# Fitting an antibody Fv to a helical face of a hemerythrin-like protein

A surface that mixes charged and oily side chains poses a chemical problem: a binder must cover the hydrophobic parts without taking water from charged groups and leaving them unpaired. The target here, a hemerythrin-like domain-containing protein from Pseudomonadota, presented such a surface, with acids and arginines lying among leucines and tyrosines on its helices.

Target sequence: MQKTSELIWQDAQHQVLFEILDDIRKPDSGTAVIQRLLEYTQTHFTLEERYMELVNFPGREVHIRAHDHFRDEIEKLLMHDQQYDALFMGVISTYLTEWLKRHVLGIDKDLEAFILASSVK

Starting Fv: VH: EVQLVESGAEVKKPGSSVKVSCKASGYTSNRYIDHWVRQAPGQGLEWMGGILPRRGIAYYAQKFQGRVTITADESTSTAYMELSSLRSEDTAVYYCARWVYINIQLDFVWGQGTTVTVSS VL: QSALTQPASVSGSLGQSVTISCTGTSSDVGRLNLVSWYQQHPGKAPNLMIYESSRSSGVSNRFSGSKSGNTASLTISGLQAEDEADYYCSSDAKKDPYVFGGGTKLTVL

Co-folded model of the target and the binder:
Amino acid sequence: MQKTSELIWQDAQHQVLFEILDDIRKPDSGTAVIQRLLEYTQTHFTLEERYMELVNFPGREVHIRAHDHFRDEIEKLLMHDQQYDALFMGVISTYLTEWLKRHVLGIDKDLEAFILASSVK
Amino acid sequence: EVQLVESGAEVKKPGSSVKVSCKASGYTSNRYIDHWVRQAPGQGLEWMGGILPRRGIAYYAQKFQGRVTITADESTSTAYMELSSLRSEDTAVYYCARWVYINIQLDFVWGQGTTVTVSS
Amino acid sequence: QSALTQPASVSGSLGQSVTISCTGTSSDVGRLNLVSWYQQHPGKAPNLMIYESSRSSGVSNRFSGSKSGNTASLTISGLQAEDEADYYCSSDAKKDPYVFGGGTKLTVL
Repeated sequence: MQKTSELIWQDAQHQVLFEILDDIRKPDSGTAVIQRLLEYTQTHFTLEERYMELVNFPGREVHIRAHDHFRDEIEKLLMHDQQYDALFMGVISTYLTEWLKRHVLGIDKDLEAFILASSVK
Repeated sequence: EVQLVESGAEVKKPGSSVKVSCKASGYTSNRYIDHWVRQAPGQGLEWMGGILPRRGIAYYAQKFQGRVTITADESTSTAYMELSSLRSEDTAVYYCARWVYINIQLDFVWGQGTTVTVSS
Repeated sequence: QSALTQPASVSGSLGQSVTISCTGTSSDVGRLNLVSWYQQHPGKAPNLMIYESSRSSGVSNRFSGSKSGNTASLTISGLQAEDEADYYCSSDAKKDPYVFGGGTKLTVL
């Protein structure tokens, strides 16, 4: 994935998320990779949400709702008690990857700019 | 400051169940995942499972699937771990733990541990 | 899938450096696996020291983490008496999202 942020930690964490999403489509993936995606998503989104608090980010509520949407999609996958086939996992990986691209290149840029302008960076 | 406080020590008979609680205080959020890890005397750490309190979604280590149930009560900031069909080899210290950010630094905060002794 | 392998013990003298290894398969300790390190003193809960290459809150810069191939390493420089403890690695392995290594007892001579 191309560079997504001038914040070194944010870009690095974005790249990890995209790599986990690529792992979902691999032939021998299982529920463990979805659990790994959930775990790392919480690590990444929680850090962004902490920054939003620290910098008094005015878009905080809208941004958290976007994060919750992505969390919801992962949680739906974990709520199923059956194994998904490779075709479905490929479709889901593509869907989540495209959603994440729009998020990190969209509203994340507003957060990035606000953090860079702050004393917290 | 986030603190995790676990329920007190338990002495149990083989075949029974134990339920350990873990109450979070300080900065709390339903977006943190609560984890359960045990450690038998003189042994290493063993992950048992975790839960996302926001939706009550629990997931378990393969070894414990079917014997462990992890739940959460978001209104009291308390997670619970119940282990059934206890055996002597389940004698251990049971920890809850949680990933949190202290400022912008990641930490994995642990409860004090609950000693569960299984003996006849 | 095999557990994370750590040496059972390592030792070093005051002021020296030691490295503790954590080795697994490419599915357990690979480029995409997220490795963490914990310190545990006797009778106490573990403490997070390192997540990937980042130190946890309050952790001395004498502690550093790295990963090469399928081996993660914890390096402790300037050994002090209080560094004597058990050290565990953890990774998001293929079977489970968390697997701990067997632990390494560090003795400071």

All structures and binding effects were computed, not measured, and may be mistaken. Residues are numbered sequentially along each chain, without an antibody numbering scheme, and binder residues are marked VH or VL. Each variant was made from, and compared with, the best design so far, called the parent sequence.

## Polar contacts around the target's acids

The first variant combined VH H35W with VL L32V and was strongly disfavored by the calculation. VH His35 had hydrogen-bonded to target Glu39, while VL Leu32 had rested against target Glu19. The variant had no reliable bound structure. Tryptophan may have been too bulky for the histidine's place, but the effects of the two swaps could not be separated.

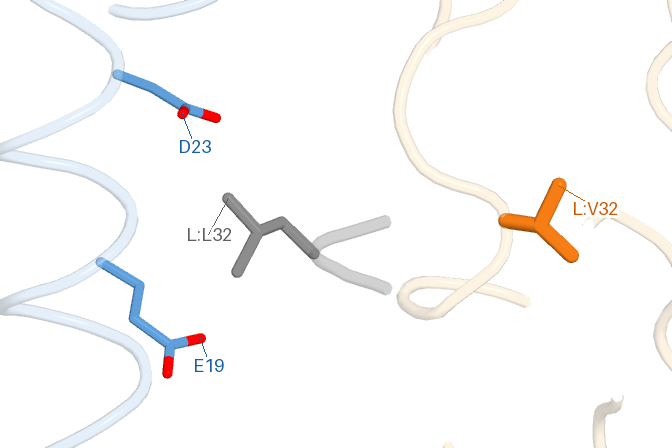
VL L32V is overlaid on the parent's pose near target Glu19 and Asp23, with the old side chain gray, the new one orange and target residues blue. The close-ups each come from a single predicted structure, whose polar contacts are dashed; the description keeps to bonds found in a majority of the models.

VH R54T, made alone, was predicted to bind much more weakly. In CDR-H2, VH Arg54 had formed salt bridges with target Asp72 and Glu75. Threonine is short and neutral, so lost reach and charge were a likely explanation, although the model could not place the variant with confidence.

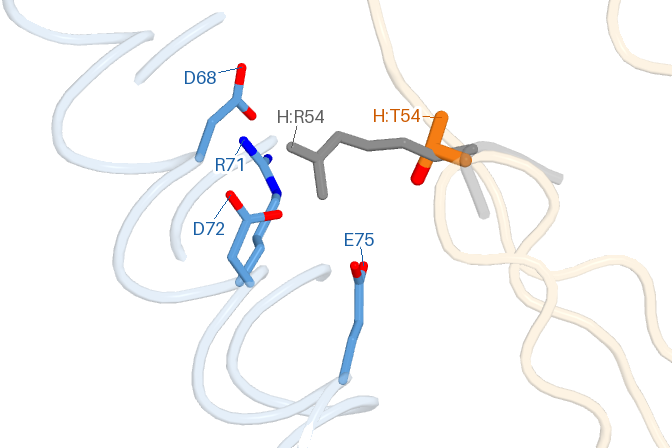
VH R54T is overlaid on the parent's pose beside target Asp68, Arg71, Asp72 and Glu75.

For VL R31F with VL Y51M, the predicted effect was large and negative. VL Arg31 had paired with target Glu19, and the framework residue VL Tyr51 had lain against target Thr43. No dependable pose emerged. An aromatic ring beside an acid could have been costly, as could the loss of the tyrosine's flat surface.

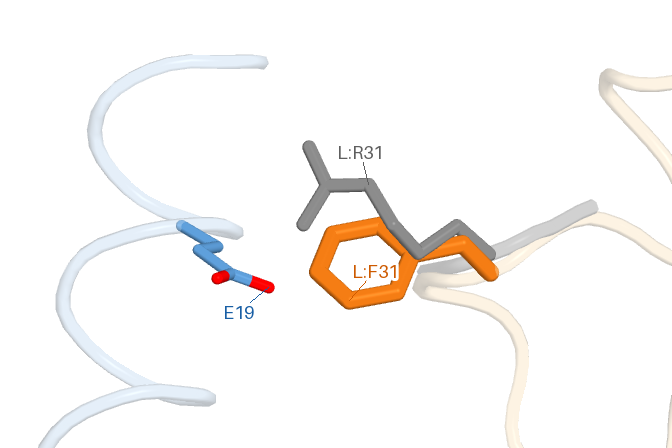
VL R31F is overlaid on the parent's pose near target Glu19.

VH R31Q with VH Y59Q left predicted binding about the same, and the parent sequence was retained. VH Gln31 kept the backbone hydrogen bond to target Gln42, but lost the arginine's salt bridge to target Asp68 and its contact with the like-charged target Arg71. Giving up an attraction and a repulsion together may have cost little.

VH Gln59 still touched target Gln35 but lacked the tyrosine's hydrogen bond to target Glu39. New packing elsewhere perhaps compensated: VL Leu34 met target Arg36, VL Tyr51 met target Tyr40, and VL Pro97 met target Ala32.

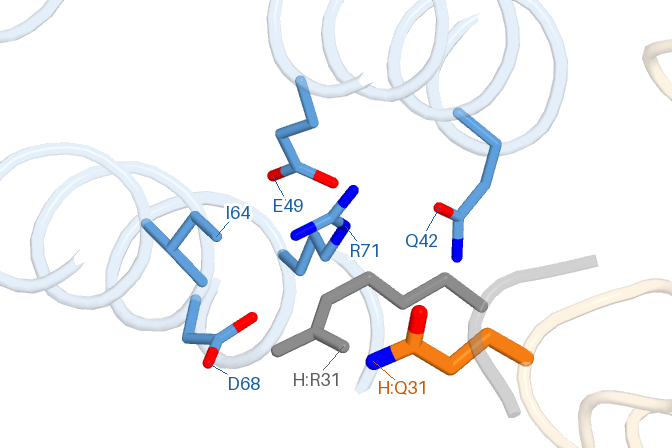
VH R31Q is shown with target Gln42, Asp68 and Arg71.

## The CDR3 loops and the surrounding charges

With VL P97Q, the Fv was far less likely to bind, by the model. VL Pro97 had sat against target Gln35, and the variant's contacts could not be established. Proline restricts the backbone, so a flexible glutamine may have loosened CDR-L3 as well as changing that contact.

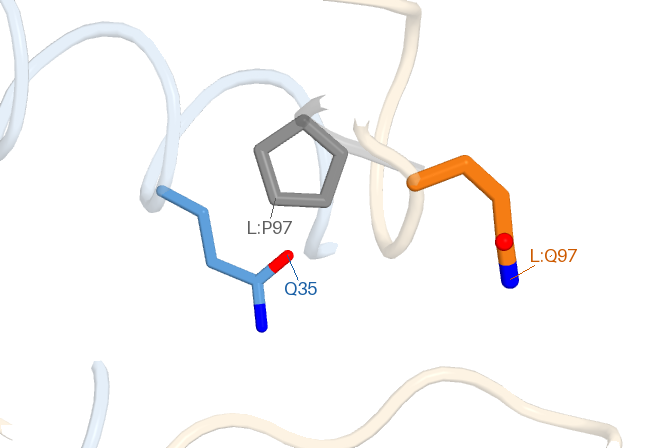
VL P97Q is overlaid on the parent's pose next to target Gln35.

The calculation disfavored VH F108A. VH Phe108 had made no consistent contact with the target, and the variant's pose was uncertain, so contacts did not explain the result. The ring may have supported CDR-H3 from within the antibody.

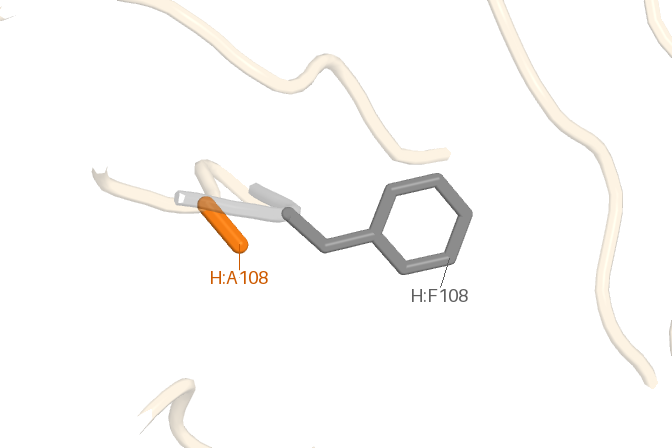
VH F108A is shown, with no target residue near enough to draw.

Pairing VH R31Y with VL D96S had a strongly negative predicted effect. VH Arg31 had engaged target Gln42, Asp68 and Arg71, whereas VL Asp96 had only grazed target Ala32. A rigid ring might have suited the arginine's polar surroundings less well than glutamine had, but without a trustworthy pose or separate swaps, the cause stayed open.

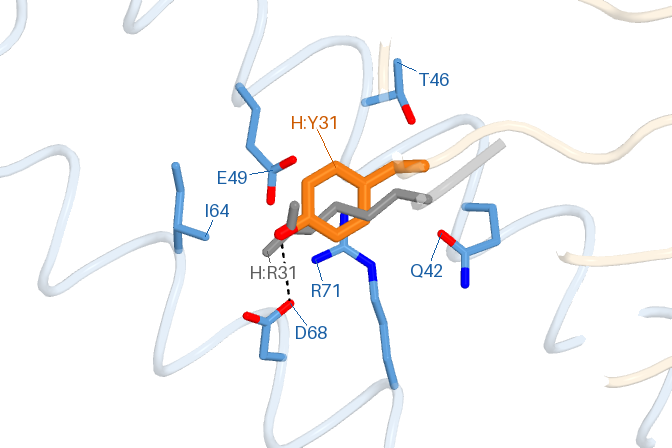
VH R31Y is shown among target Gln42, Thr46, Asp68 and Arg71.

VH R31Q appeared again, now with VH Y101F, and this variant was predicted to bind far more weakly. VH Tyr101 had lain across target Thr43, Thr46, Leu47 and Arg50 while hydrogen-bonding to the backbone of Thr43. Phenylalanine keeps the ring but lacks the hydroxyl. Because VH R31Q had been tolerated in another pairing, the missing hydroxyl was the likelier cause. However, VH Y101F was not tested alone, and the variant gave no reliable structure.

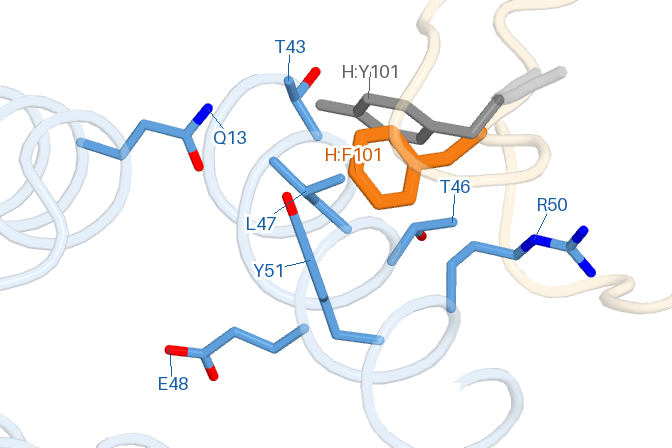
VH Y101F is overlaid on the parent's pose by target Thr43, Thr46, Leu47 and Arg50.

VH R55S together with VL K94G made binding less likely, by the model. VH Arg55 had formed salt bridges with target Asp72 and Glu75, and VL Lys94 with target Asp28. Both swaps removed a positive charge facing acids, which plausibly weakened the attraction, though the new binding geometry remained unresolved. The starting Fv was still the parent sequence.

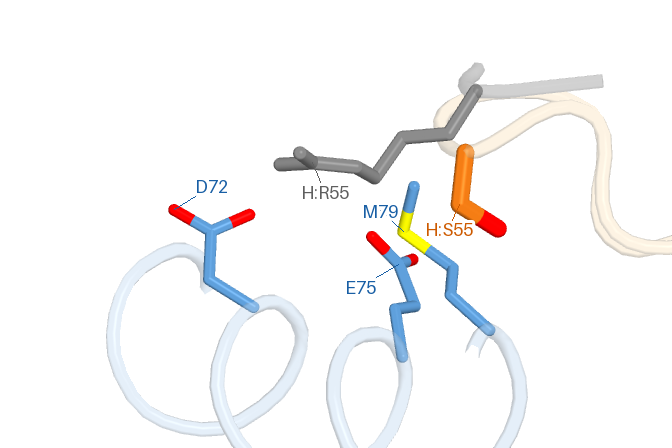
VH R55S is overlaid on the parent's pose near target Asp72, Glu75 and Met79.

## The CDR1 loops and their surroundings

VL L34Q with VL D96Q was favored by the calculation, and both swaps entered the parent sequence. Locally, little changed: VL Gln34 leaned on target Tyr40 as the leucine had, and VL Gln96 still only brushed target Ala32. The new contacts lay in the other chain, where VH Arg54 gained a salt bridge to target Asp68 and VH Tyr59 settled against target Leu38 and Glu39.

Removing a negative charge may have helped against an acid-rich target, or the Fv may have shifted a little in its seat. Neither swap could be credited individually.

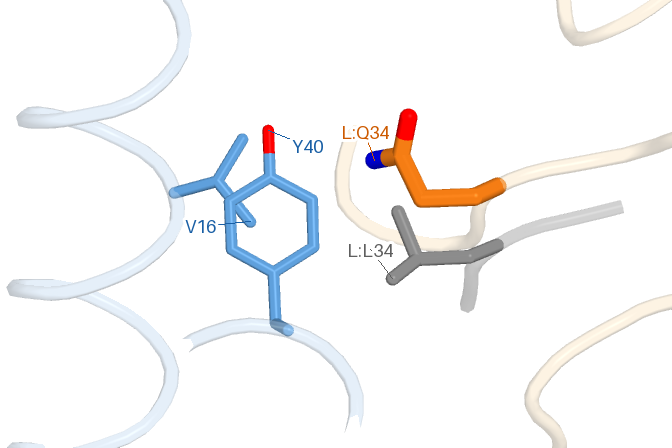
VL L34Q is shown with target Val16 and Tyr40.

On this new parent sequence, VH R31L was strongly disfavored by the model. VH Arg31 had paired with target Asp68 and lain against target Arg71; the leucine variant could not be placed reliably. Loss of charge seemed an incomplete explanation, since neutral glutamine had once been tolerated here. Taken together, the variants suggested that this position needed a flexible, polar side chain, able to hydrogen-bond with water or nearby charges.

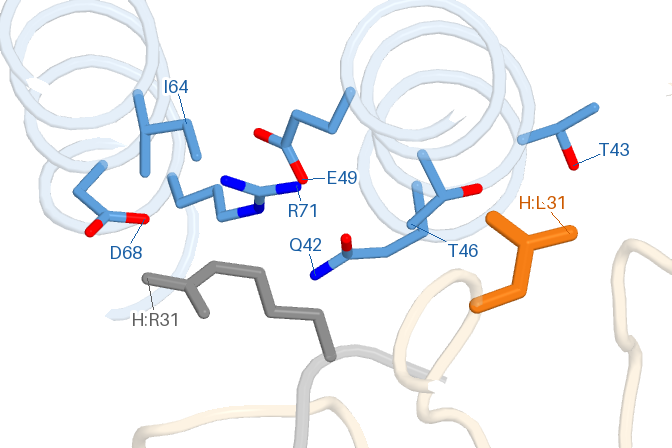
VH R31L is overlaid on the parent's pose among target Gln42, Asp68 and Arg71.

The swap VL Q34F was predicted to weaken binding greatly. VL Gln34 had contacted target Tyr40, and no convincing complex was found with phenylalanine in its place. Both leucine and glutamine had been accommodated, so the ring's size and rigidity were more probable obstacles than its hydrophobicity. A neighboring tyrosine does not guarantee room for aromatic stacking.

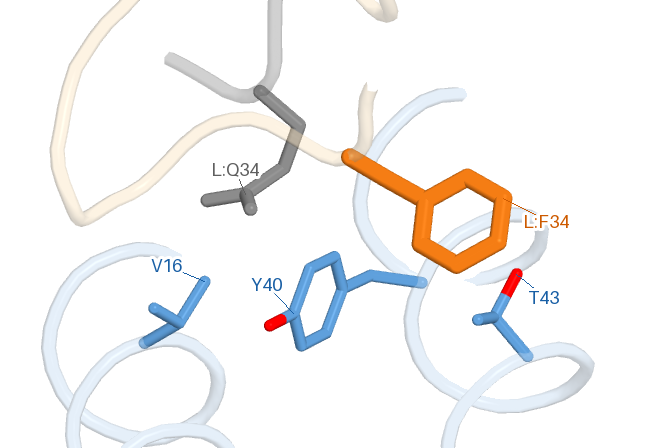
VL Q34F is shown beside target Val16, Tyr40 and Thr43.

The variant carrying VH I104V and VL R31S was predicted to bind more tightly and became the parent sequence. VH Val104, one carbon smaller than isoleucine, preserved the hydrophobic contact with target Leu47 and Tyr51. VL Ser31 gave up the salt bridge to target Glu19 and made no lasting contact of its own.

These contacts did not explain the gain or reveal which swap produced it. They did suggest that the bridge to target Glu19 was dispensable, as exposed ion pairs often are when water solvates both partners well. Its loss alone was therefore unlikely to account for the earlier result with VL R31F and VL Y51M.

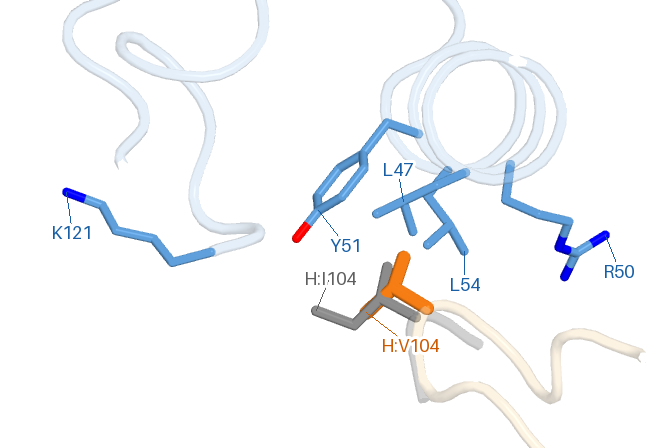
VH I104V is shown with target Leu47, Arg50, Tyr51 and Leu54.

## The helix bearing target Arg36 and Glu39

VL D92Y had a large positive predicted effect and was carried into the parent sequence. VL Asp92 had held target Arg36 through a salt bridge and a backbone hydrogen bond. VL Tyr92 instead packed against that arginine and hydrogen-bonded to target Glu39. Farther away, VH Arg31 gained salt bridges to target Asp72 and Glu75, VH Arg55 reached target Met79, and VL Leu32 lost contact with target Glu19.

As the only swap, the tyrosine could take the credit, though the mechanism remained an inference. Aspartate complements an arginine but can be repelled by a neighboring glutamate. Tyrosine can serve both, offering a broad ring to the arginine and a hydroxyl donor to the acid.

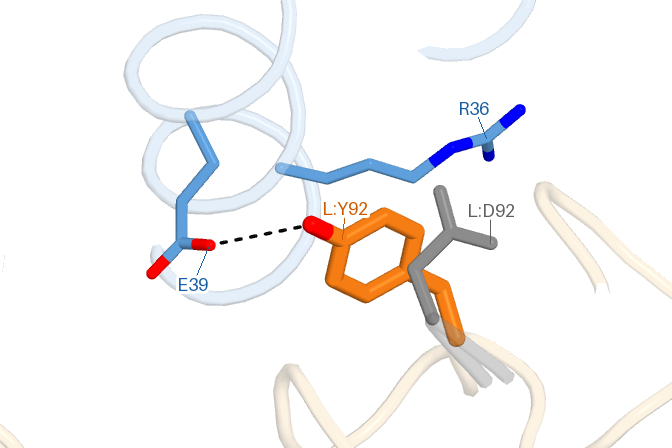
VL D92Y is shown with target Arg36 and Glu39.

## The CDR2 loops and the patch around target Leu78

VH I57L with VL S53T was neither favored nor disfavored by the calculation, so the parent sequence stayed. VH Ile57 had touched target Glu75, Leu78 and Met79, whereas leucine retained only Leu78. Neither serine nor threonine at VL position 53 engaged the target steadily.

Elsewhere, VH Tyr32 gained a hydrogen bond to target Thr46, and VH Trp99 both packed against and hydrogen-bonded to target Glu39. Meanwhile, VH Ile33 lost contact with target Leu38, and VH Tyr59 lost its hydrogen bond to target Glu39. The gains and losses may have roughly cancelled.

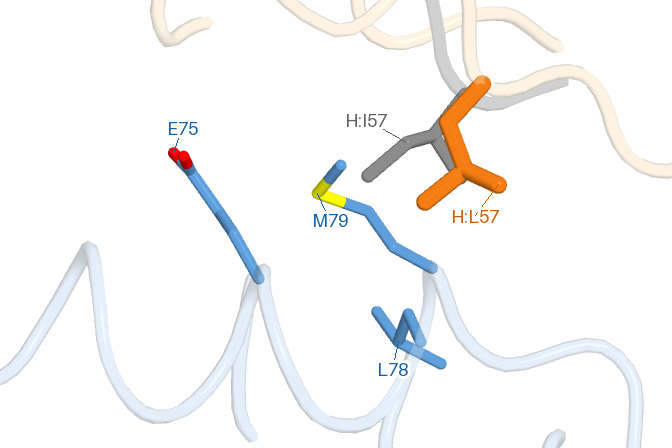
VH I57L is shown beside target Glu75, Leu78 and Met79.

## The whole interface

The best design carried VH I104V together with VL R31S, L34Q, D92Y and D96Q. It was predicted to bind far more tightly than the starting Fv, and its interface was modelled with confidence.

Final Fv: VH: EVQLVESGAEVKKPGSSVKVSCKASGYTSNRYIDHWVRQAPGQGLEWMGGILPRRGIAYYAQKFQGRVTITADESTSTAYMELSSLRSEDTAVYYCARWVYINVQLDFVWGQGTTVTVSS VL: QSALTQPASVSGSLGQSVTISCTGTSSDVGSLNQVSWYQQHPGKAPNLMIYESSRSSGVSNRFSGSKSGNTASLTISGLQAEDEADYYCSSYAKKQPYVFGGGTKLTVL

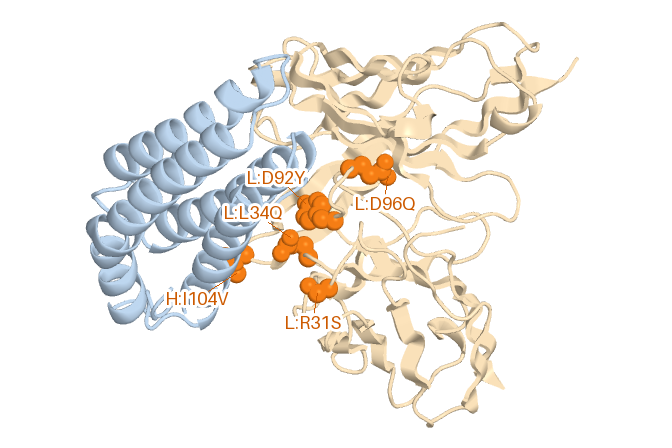
The final complex is shown with the target pale blue, the binder pale orange and side chains that differ from the start as orange spheres.

Opposite target Asp68, Asp72 and Glu75, the predictions favored long, positive side chains, most clearly VH Arg54 and probably VH Arg55. VH position 31 appeared to need flexibility and polarity more than charge itself. Around target Glu39, the favored design placed neutral hydrogen-bond donors: VH His35, VH Tyr59, VL Tyr92 and VL Tyr98. The best-supported improvement was tyrosine at VL position 92, which also covered target Arg36.

Along target Thr43 to Tyr51, the predictions favored keeping VH Tyr101 with its hydroxyl, beside a compact aliphatic residue at VH position 104. They accepted isoleucine or leucine at VH position 57, against target Leu78. VL position 34 suited a medium-sized side chain, and its glutamine ultimately touched target Tyr40 while hydrogen-bonding to target Arg36.

The calculations argued against leucine at VH position 31, threonine at VH position 54 and phenylalanine at VL position 34. They also favored leaving VL Pro97 and VH Phe108 in place, perhaps for loop shape. Salt bridges were not equally valuable in the model: those from CDR-H2 to the acidic cluster appeared worth keeping, while those to target Glu19 and Arg36 could be given up.